# A nanobody against a DsrE family protein from Thermodesulfobium

Target, the DsrE family protein: MAKKAFIALTSGPDNPEKVIGAFIMANAAFAMDYEVTMWLQSGGVFTAVKGMFERITYKDYDPLEIYVKNFIEQGGKFYLCVCASKARNITEKDLVSNAQIVGAGRAMLDISESDLVMFY

Starting nanobody: QVQLVESGGGLVQAGGSLRLSCTASGYVIRYFTLAWYRQAPGKERELVAAIDSDGSTNYADSVKGRFTISRDNTKNTVSLQMDSLKPEDTAVYYCNANYEFKYIDRTLNFWGQGTQVTVSS

Predicted complex (target, then binder):
Amino acid sequence: MAKKAFIALTSGPDNPEKVIGAFIMANAAFAMDYEVTMWLQSGGVFTAVKGMFERITYKDYDPLEIYVKNFIEQGGKFYLCVCASKARNITEKDLVSNAQIVGAGRAMLDISESDLVMFY
Amino acid sequence: QVQLVESGGGLVQAGGSLRLSCTASGYVIRYFTLAWYRQAPGKERELVAAIDSDGSTNYADSVKGRFTISRDNTKNTVSLQMDSLKPEDTAVYYCNANYEFKYIDRTLNFWGQGTQVTVSS
Repeated sequence: MAKKAFIALTSGPDNPEKVIGAFIMANAAFAMDYEVTMWLQSGGVFTAVKGMFERITYKDYDPLEIYVKNFIEQGGKFYLCVCASKARNITEKDLVSNAQIVGAGRAMLDISESDLVMFY
Repeated sequence: QVQLVESGGGLVQAGGSLRLSCTASGYVIRYFTLAWYRQAPGKERELVAAIDSDGSTNYADSVKGRFTISRDNTKNTVSLQMDSLKPEDTAVYYCNANYEFKYIDRTLNFWGQGTQVTVSS
């Protein structure tokens, strides 16, 4: 049975260290054979927006861009909060691959089916 | 779906010049260490030149002063200018791109298919 990890991220460009920390754990979970979903809420929605995630860096940490690309290549999924997306005028066309805008019902379903849940 | 594609190889007279080029697709290589390796028949693959993301370069002793590695991050390319070529430089030249993550146990390491360089006397 595939193991599932759910990682919520509520910060974006306002807190680049937290963003990169969340992606470190998301990418590390692939090495543990988890299927990984990231739930993006509040400013976190920007981490899946083309043109935005490329600008998120923090000191000597690996830049967010290479983590996002590795996350997608390894089959990770992004779920963006519909309310946060609307508030920021984000639509499906703005997003990286493997990303979709969903409501809290989908998020709670994924949480209920996950073996690991982390909130950032 | 990352591909490295070399070009610019061929046959050249000793003392001549060639410029190798390698273009990456599927990844943005600005963060990678880029390198050229070569392998002559019956020999081990050896490093020729490397260029880090900050532009720092490193050369094999046998090519110092004759070869120049450069990168163009906007074109997603790495190049090797080879001057004063010698028959000993005859080999298949391979493009390499390497990225080692600091906080996860993962290394991205990509190789091109190689391009033949033949230096005749």

The site on the target combines helical residues (Ile24, Asn27 and much of the stretch from Glu65 to Gln74) with a loop from Asp60 to Pro63. The nanobody reaches it through CDR1 and CDR3. Numbering runs sequentially along each chain and follows no antibody scheme. All structures here are computed, and each change in binding reflects a prediction model's rating of the interface, with nothing measured.

## CDR1 and CDR3 around the target's Glu65 to Gln74 stretch

The first candidate changes tyrosine 27 to leucine in CDR1, and predicted binding is about the same. The binder's Tyr27 rests against the target's Lys69, which leucine only grazes. That contact seems to matter little in the starting design, which remains the best design so far.

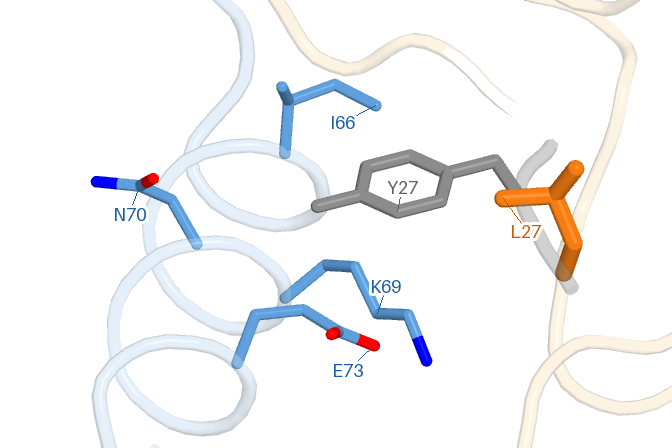
Tyrosine 27 to leucine near the target's Ile66, Lys69, Asn70 and Glu73, with the old side chain gray, the new one orange and target residues blue. Here and below, any dashes link polar atoms that lie close in one sampled model; only those that persist from model to model count as bonds in the text.

Mutating leucine 108 to phenylalanine in CDR3 also leaves predicted binding level. The ring keeps leucine's contact with the target's Ile66 and extends to Asn70, while the binder's Arg106 gains a salt bridge to Glu73. The added contacts bring no clear benefit, and leucine stays.

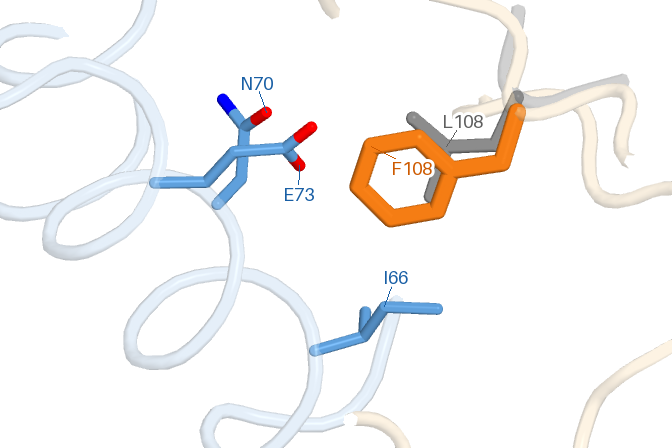
Leucine 108 to phenylalanine, with the target's Ile66, Asn70 and Glu73.

With glutamate 100 changed to aspartate, the candidate is neither a better nor a poorer predicted binder. Both acidic side chains merely brush the target's Asp62, so shortening this one probably matters little, although the binder's Phe101 stops packing against Asp62. The mutation is not kept.

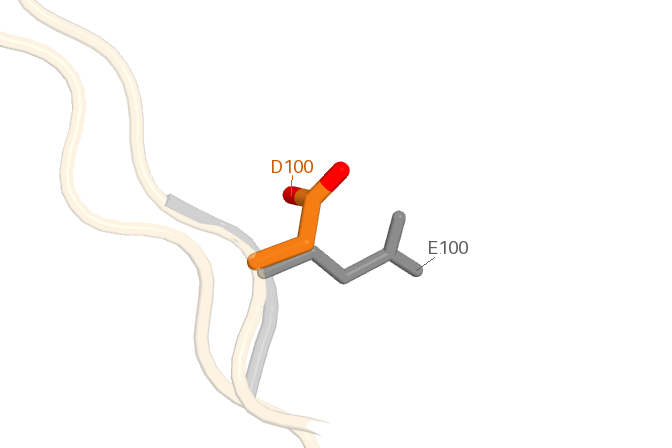
Glutamate 100 to aspartate, with no target residue near enough to be drawn.

Changing phenylalanine 101 to tyrosine gives a poorer predicted binder. Phe101 sits among the target's Asp62, Ile66, Tyr67 and Asn70. Tyrosine hydrogen-bonds to the backbone of Ile66 but loses the packing on Asn70, and the binder's Tyr27 picks up Ile66. A buried hydroxyl needs room and must give up its water, costs that the new bond may not repay. Phenylalanine stays.

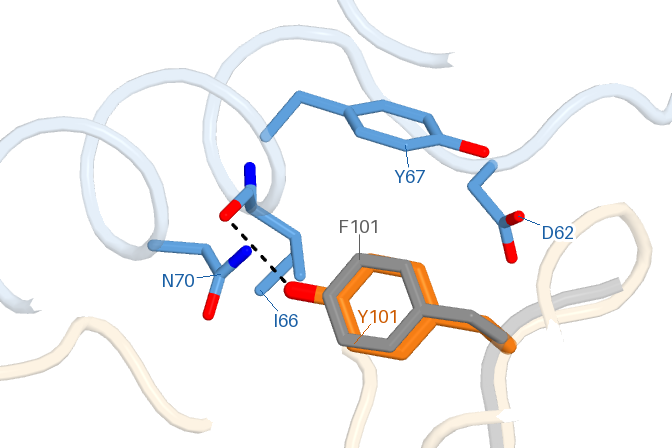
Phenylalanine 101 to tyrosine among the target's Asp62, Ile66, Tyr67 and Asn70.

## CDR1 beside the target's Glu65

The mutation of valine 28 to asparagine makes a better predicted binder. Valine lies just within reach of the target's Glu65 and Lys69, and asparagine skims only Glu65. Nearby, the binder's Tyr27 gains packing on Ile66, while Arg30 loses its salt bridge to Glu65. These contacts do not clearly explain the gain, though a small polar residue may suit the charged surroundings or the loop's shape. This candidate becomes the best design so far, and Asn28 is carried forward.

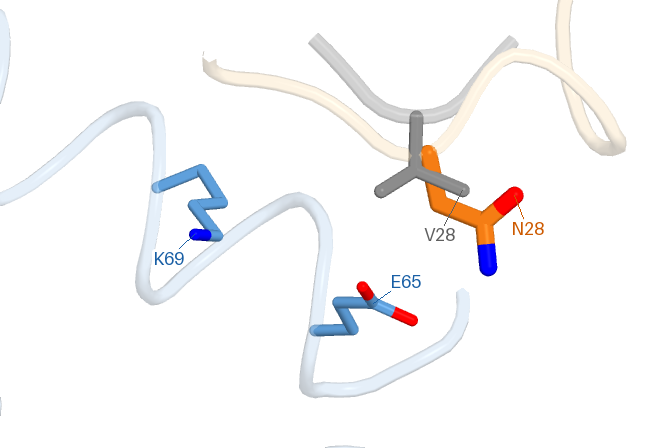
Valine 28 to asparagine, with the target's Glu65 and Lys69.

Next, tyrosine 31 to threonine yields a poorer predicted binder. Tyr31 lies against the target's Pro63 and Glu65 and hydrogen-bonds to the latter. Threonine also has a hydroxyl, but appears too short to do either job, making only glancing contact with Pro63 and Ile66. Tyr31 is retained.

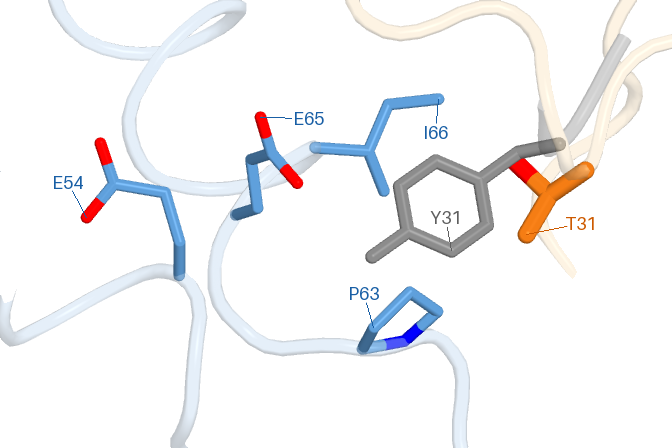
Tyrosine 31 to threonine near the target's Pro63, Glu65 and Ile66.

## CDR3 against the target's Ile24, Ile66 and Tyr67

Replacing isoleucine 104 with phenylalanine produces a much poorer predicted binder. In the best design so far, Ile104 nestles against the target's Ile24, Ala28 and Tyr67. The ring keeps Ala28 and Tyr67 but trades Ile24 for Asn27. The binder's Tyr103 also loses Ile24, despite gaining a backbone hydrogen bond to Asp62, and both Phe101 and Arg106 lose their packing on Asn70. Such widespread changes suggest that the bulkier residue displaces CDR3. Isoleucine stays.

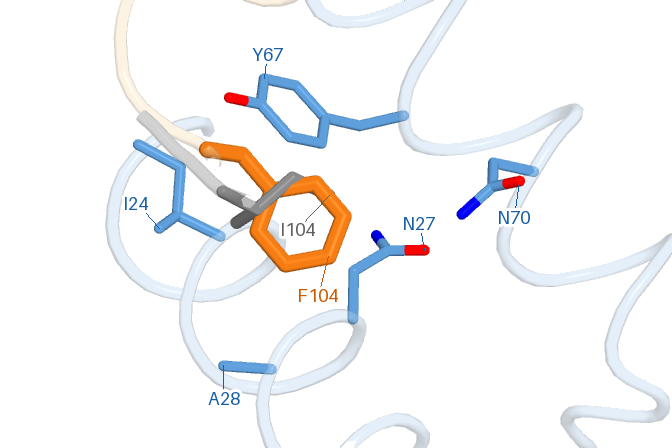
Isoleucine 104 to phenylalanine, with the target's Ile24, Asn27, Ala28, Tyr67 and Asn70.

The candidate with phenylalanine 101 changed to tryptophan is a far poorer predicted binder. Phe101 packs against the target's Ile66, Tyr67 and Asn70, but with tryptophan the complex cannot be modelled reliably, so its contacts are unknown. Together with the tyrosine result, this suggests a space with little room for anything beyond phenylalanine, which is kept.

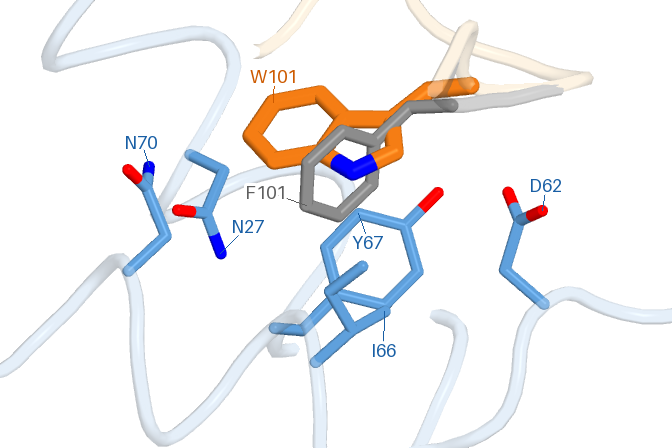
Phenylalanine 101 to tryptophan, drawn with the target's Asn27, Asp62, Ile66, Tyr67 and Asn70.

## Binder residues near the target's Asp62 to Lys69

Mutating tyrosine 99 to valine in CDR3 leaves a much poorer predicted binder. Tyr99 hydrogen-bonds to the target's Asp62 and packs against both Asp62 and Ile66, whereas valine makes no consistent contact. CDR1 changes too: Tyr27 and Phe32 lose Ile66, and Tyr31 gains it while losing its hydrogen bond to Glu65. Tyr99 may therefore help seat both loops, and it stays.

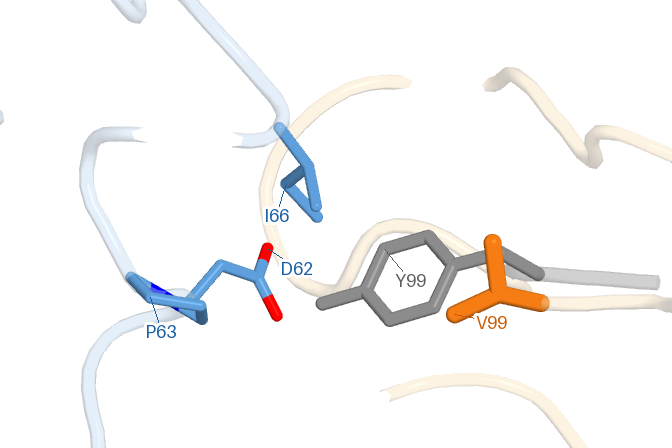
Tyrosine 99 to valine, with the target's Asp62, Pro63 and Ile66.

Back in CDR1, asparagine 28 to tyrosine makes the predicted binding poorer. Asparagine hardly meets the target's Glu65, while tyrosine packs on Glu65 and Lys69, and the salt bridge from the binder's Arg30 to Glu65 returns. The contacts do not account for the decline. Asparagine, which fares better than either valine or tyrosine here, remains.

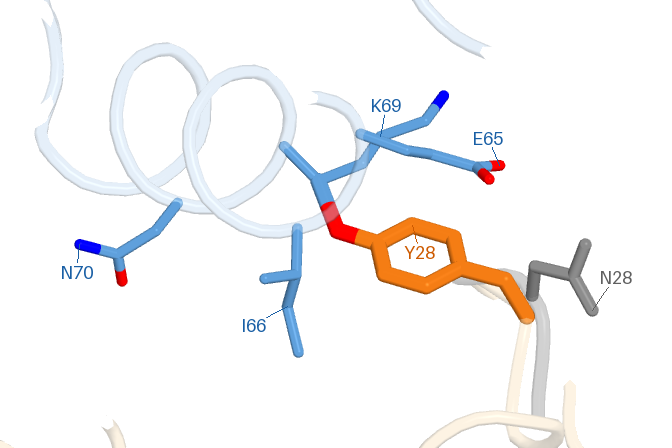
Asparagine 28 to tyrosine beside the target's Glu65, Ile66, Lys69 and Asn70.

A poorer predicted binder also results from phenylalanine 32 to methionine. Phe32 rests on the target's Ile66, but methionine holds no stable contact, and the binder's neighboring Tyr31 loses its hydrogen bond to Glu65. A flexible chain is probably a weak substitute for a rigid ring here, so the mutation is dropped.

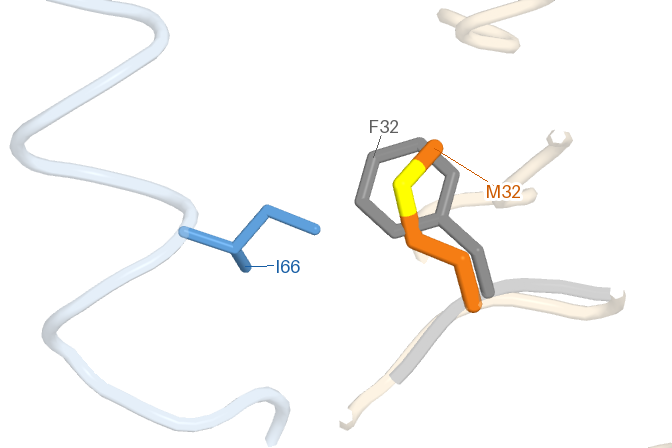
Phenylalanine 32 to methionine, with the target's Ile66.

When tyrosine 99 is changed to lysine, the candidate is a poorer predicted binder. Lysine replaces the hydrogen bond to the target's Asp62 with a salt bridge and still lies against Ile66. However, the packing on Asp62 is gone, as is that of the binder's Arg106 on Asn70. Complementary charge apparently cannot make up for the ring's fit, and tyrosine stays.

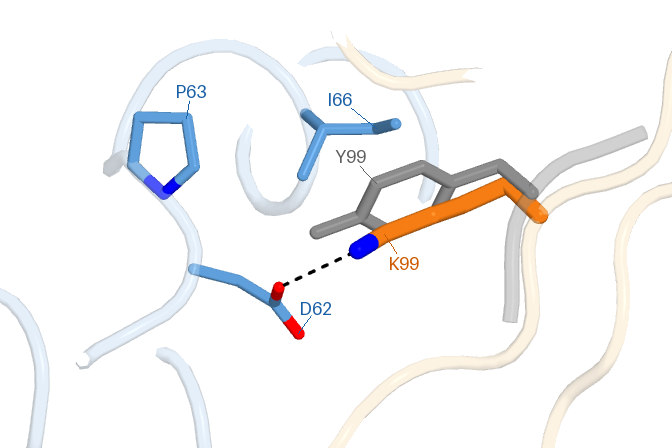
Tyrosine 99 to lysine near the target's Asp62, Pro63 and Ile66.

The mutation of phenylalanine 32 to leucine gives a poorer predicted binder. Leucine scarcely reaches the target's Ile66, and a regained salt bridge between the binder's Arg30 and Glu65 does not offset the change. As with methionine, hydrophobicity alone seems insufficient without the ring's reach and flat face. Phe32 is kept.

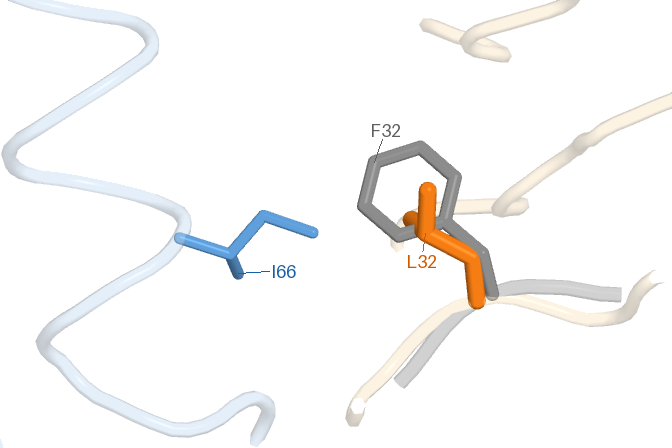
Phenylalanine 32 to leucine, with the target's Ile66.

Exchanging tyrosine 99 for tryptophan makes a far poorer predicted binder. Tryptophan packs against the target's Asp62, Pro63 and Ile66 but forms no hydrogen bond to Asp62. Lysine, which keeps a polar link to Asp62, loses less than valine or tryptophan, suggesting that this position needs that link as well as a close fit. Tyrosine supplies both and remains.

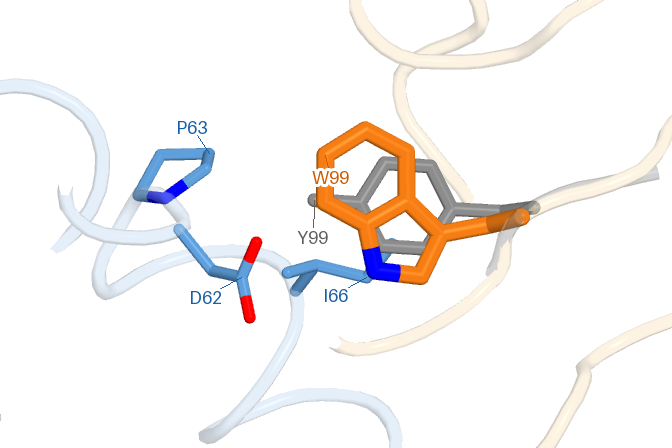
Tyrosine 99 to tryptophan, with the target's Asp62, Pro63 and Ile66.

Changing glycine 26 to phenylalanine in CDR1 gives a better predicted binder. Glycine has only a marginal contact with the target's Lys69. Phenylalanine packs against Lys69 and Ile72, and its backbone hydrogen-bonds to Lys69. The binder's Tyr27 also gains Asn70, and Arg30 again pairs with Glu65. The ring probably helps by covering isoleucine and the hydrocarbon part of lysine at the rim of the site. The mutation is kept.

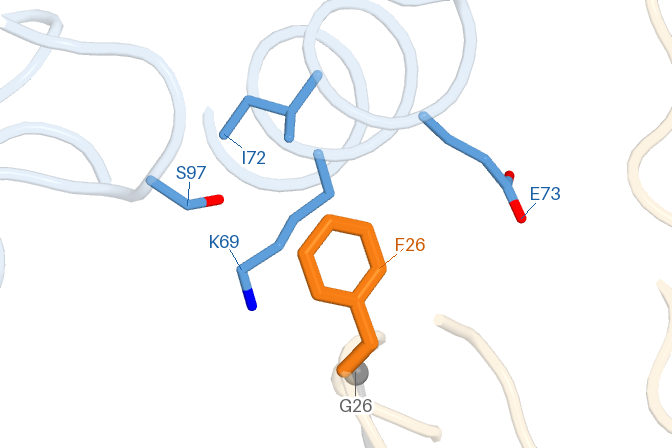
Glycine 26 to phenylalanine, with the target's Lys69, Ile72, Glu73 and Ser97.

## The whole interface

The best design overall carries valine 28 to asparagine and glycine 26 to phenylalanine. It is a far better predicted binder than the starting nanobody, and its interface is modelled with confidence.

Final nanobody: QVQLVESGGGLVQAGGSLRLSCTASFYNIRYFTLAWYRQAPGKERELVAAIDSDGSTNYADSVKGRFTISRDNTKNTVSLQMDSLKPEDTAVYYCNANYEFKYIDRTLNFWGQGTQVTVSS

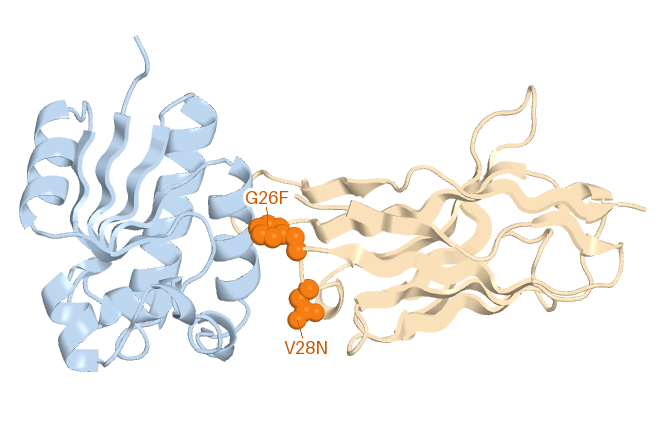
The final complex, with the target pale blue, the binder pale orange and the side chains that differ from the start as orange spheres.

The predictions favor a closely fitted, largely aromatic surface around the target's Ile66, with polar links to Asp62 and Glu65. In CDR3, they favor tyrosine at 99 to both pack and hydrogen-bond, phenylalanine at 101, and a compact, branched isoleucine at 104 against the target's Ile24 and Tyr67. In CDR1, they favor tyrosine at 31 to reach Glu65, phenylalanine at 32 on Ile66, a small polar asparagine at 28, and phenylalanine at 26 over Lys69 and Ile72.

Binder positions 27, 100 and 108 each tolerate the one substitution tried in the starting design, although Tyr27 makes broader contact in the final complex, including a hydrogen bond to the target's Glu73. The predictions argue against larger side chains at 99, 101 and 104, against tyrosine at 28, and against removing the rings at 31, 32 and 99. Added contacts or salt bridges alone are not a reliable sign of a better predicted binder.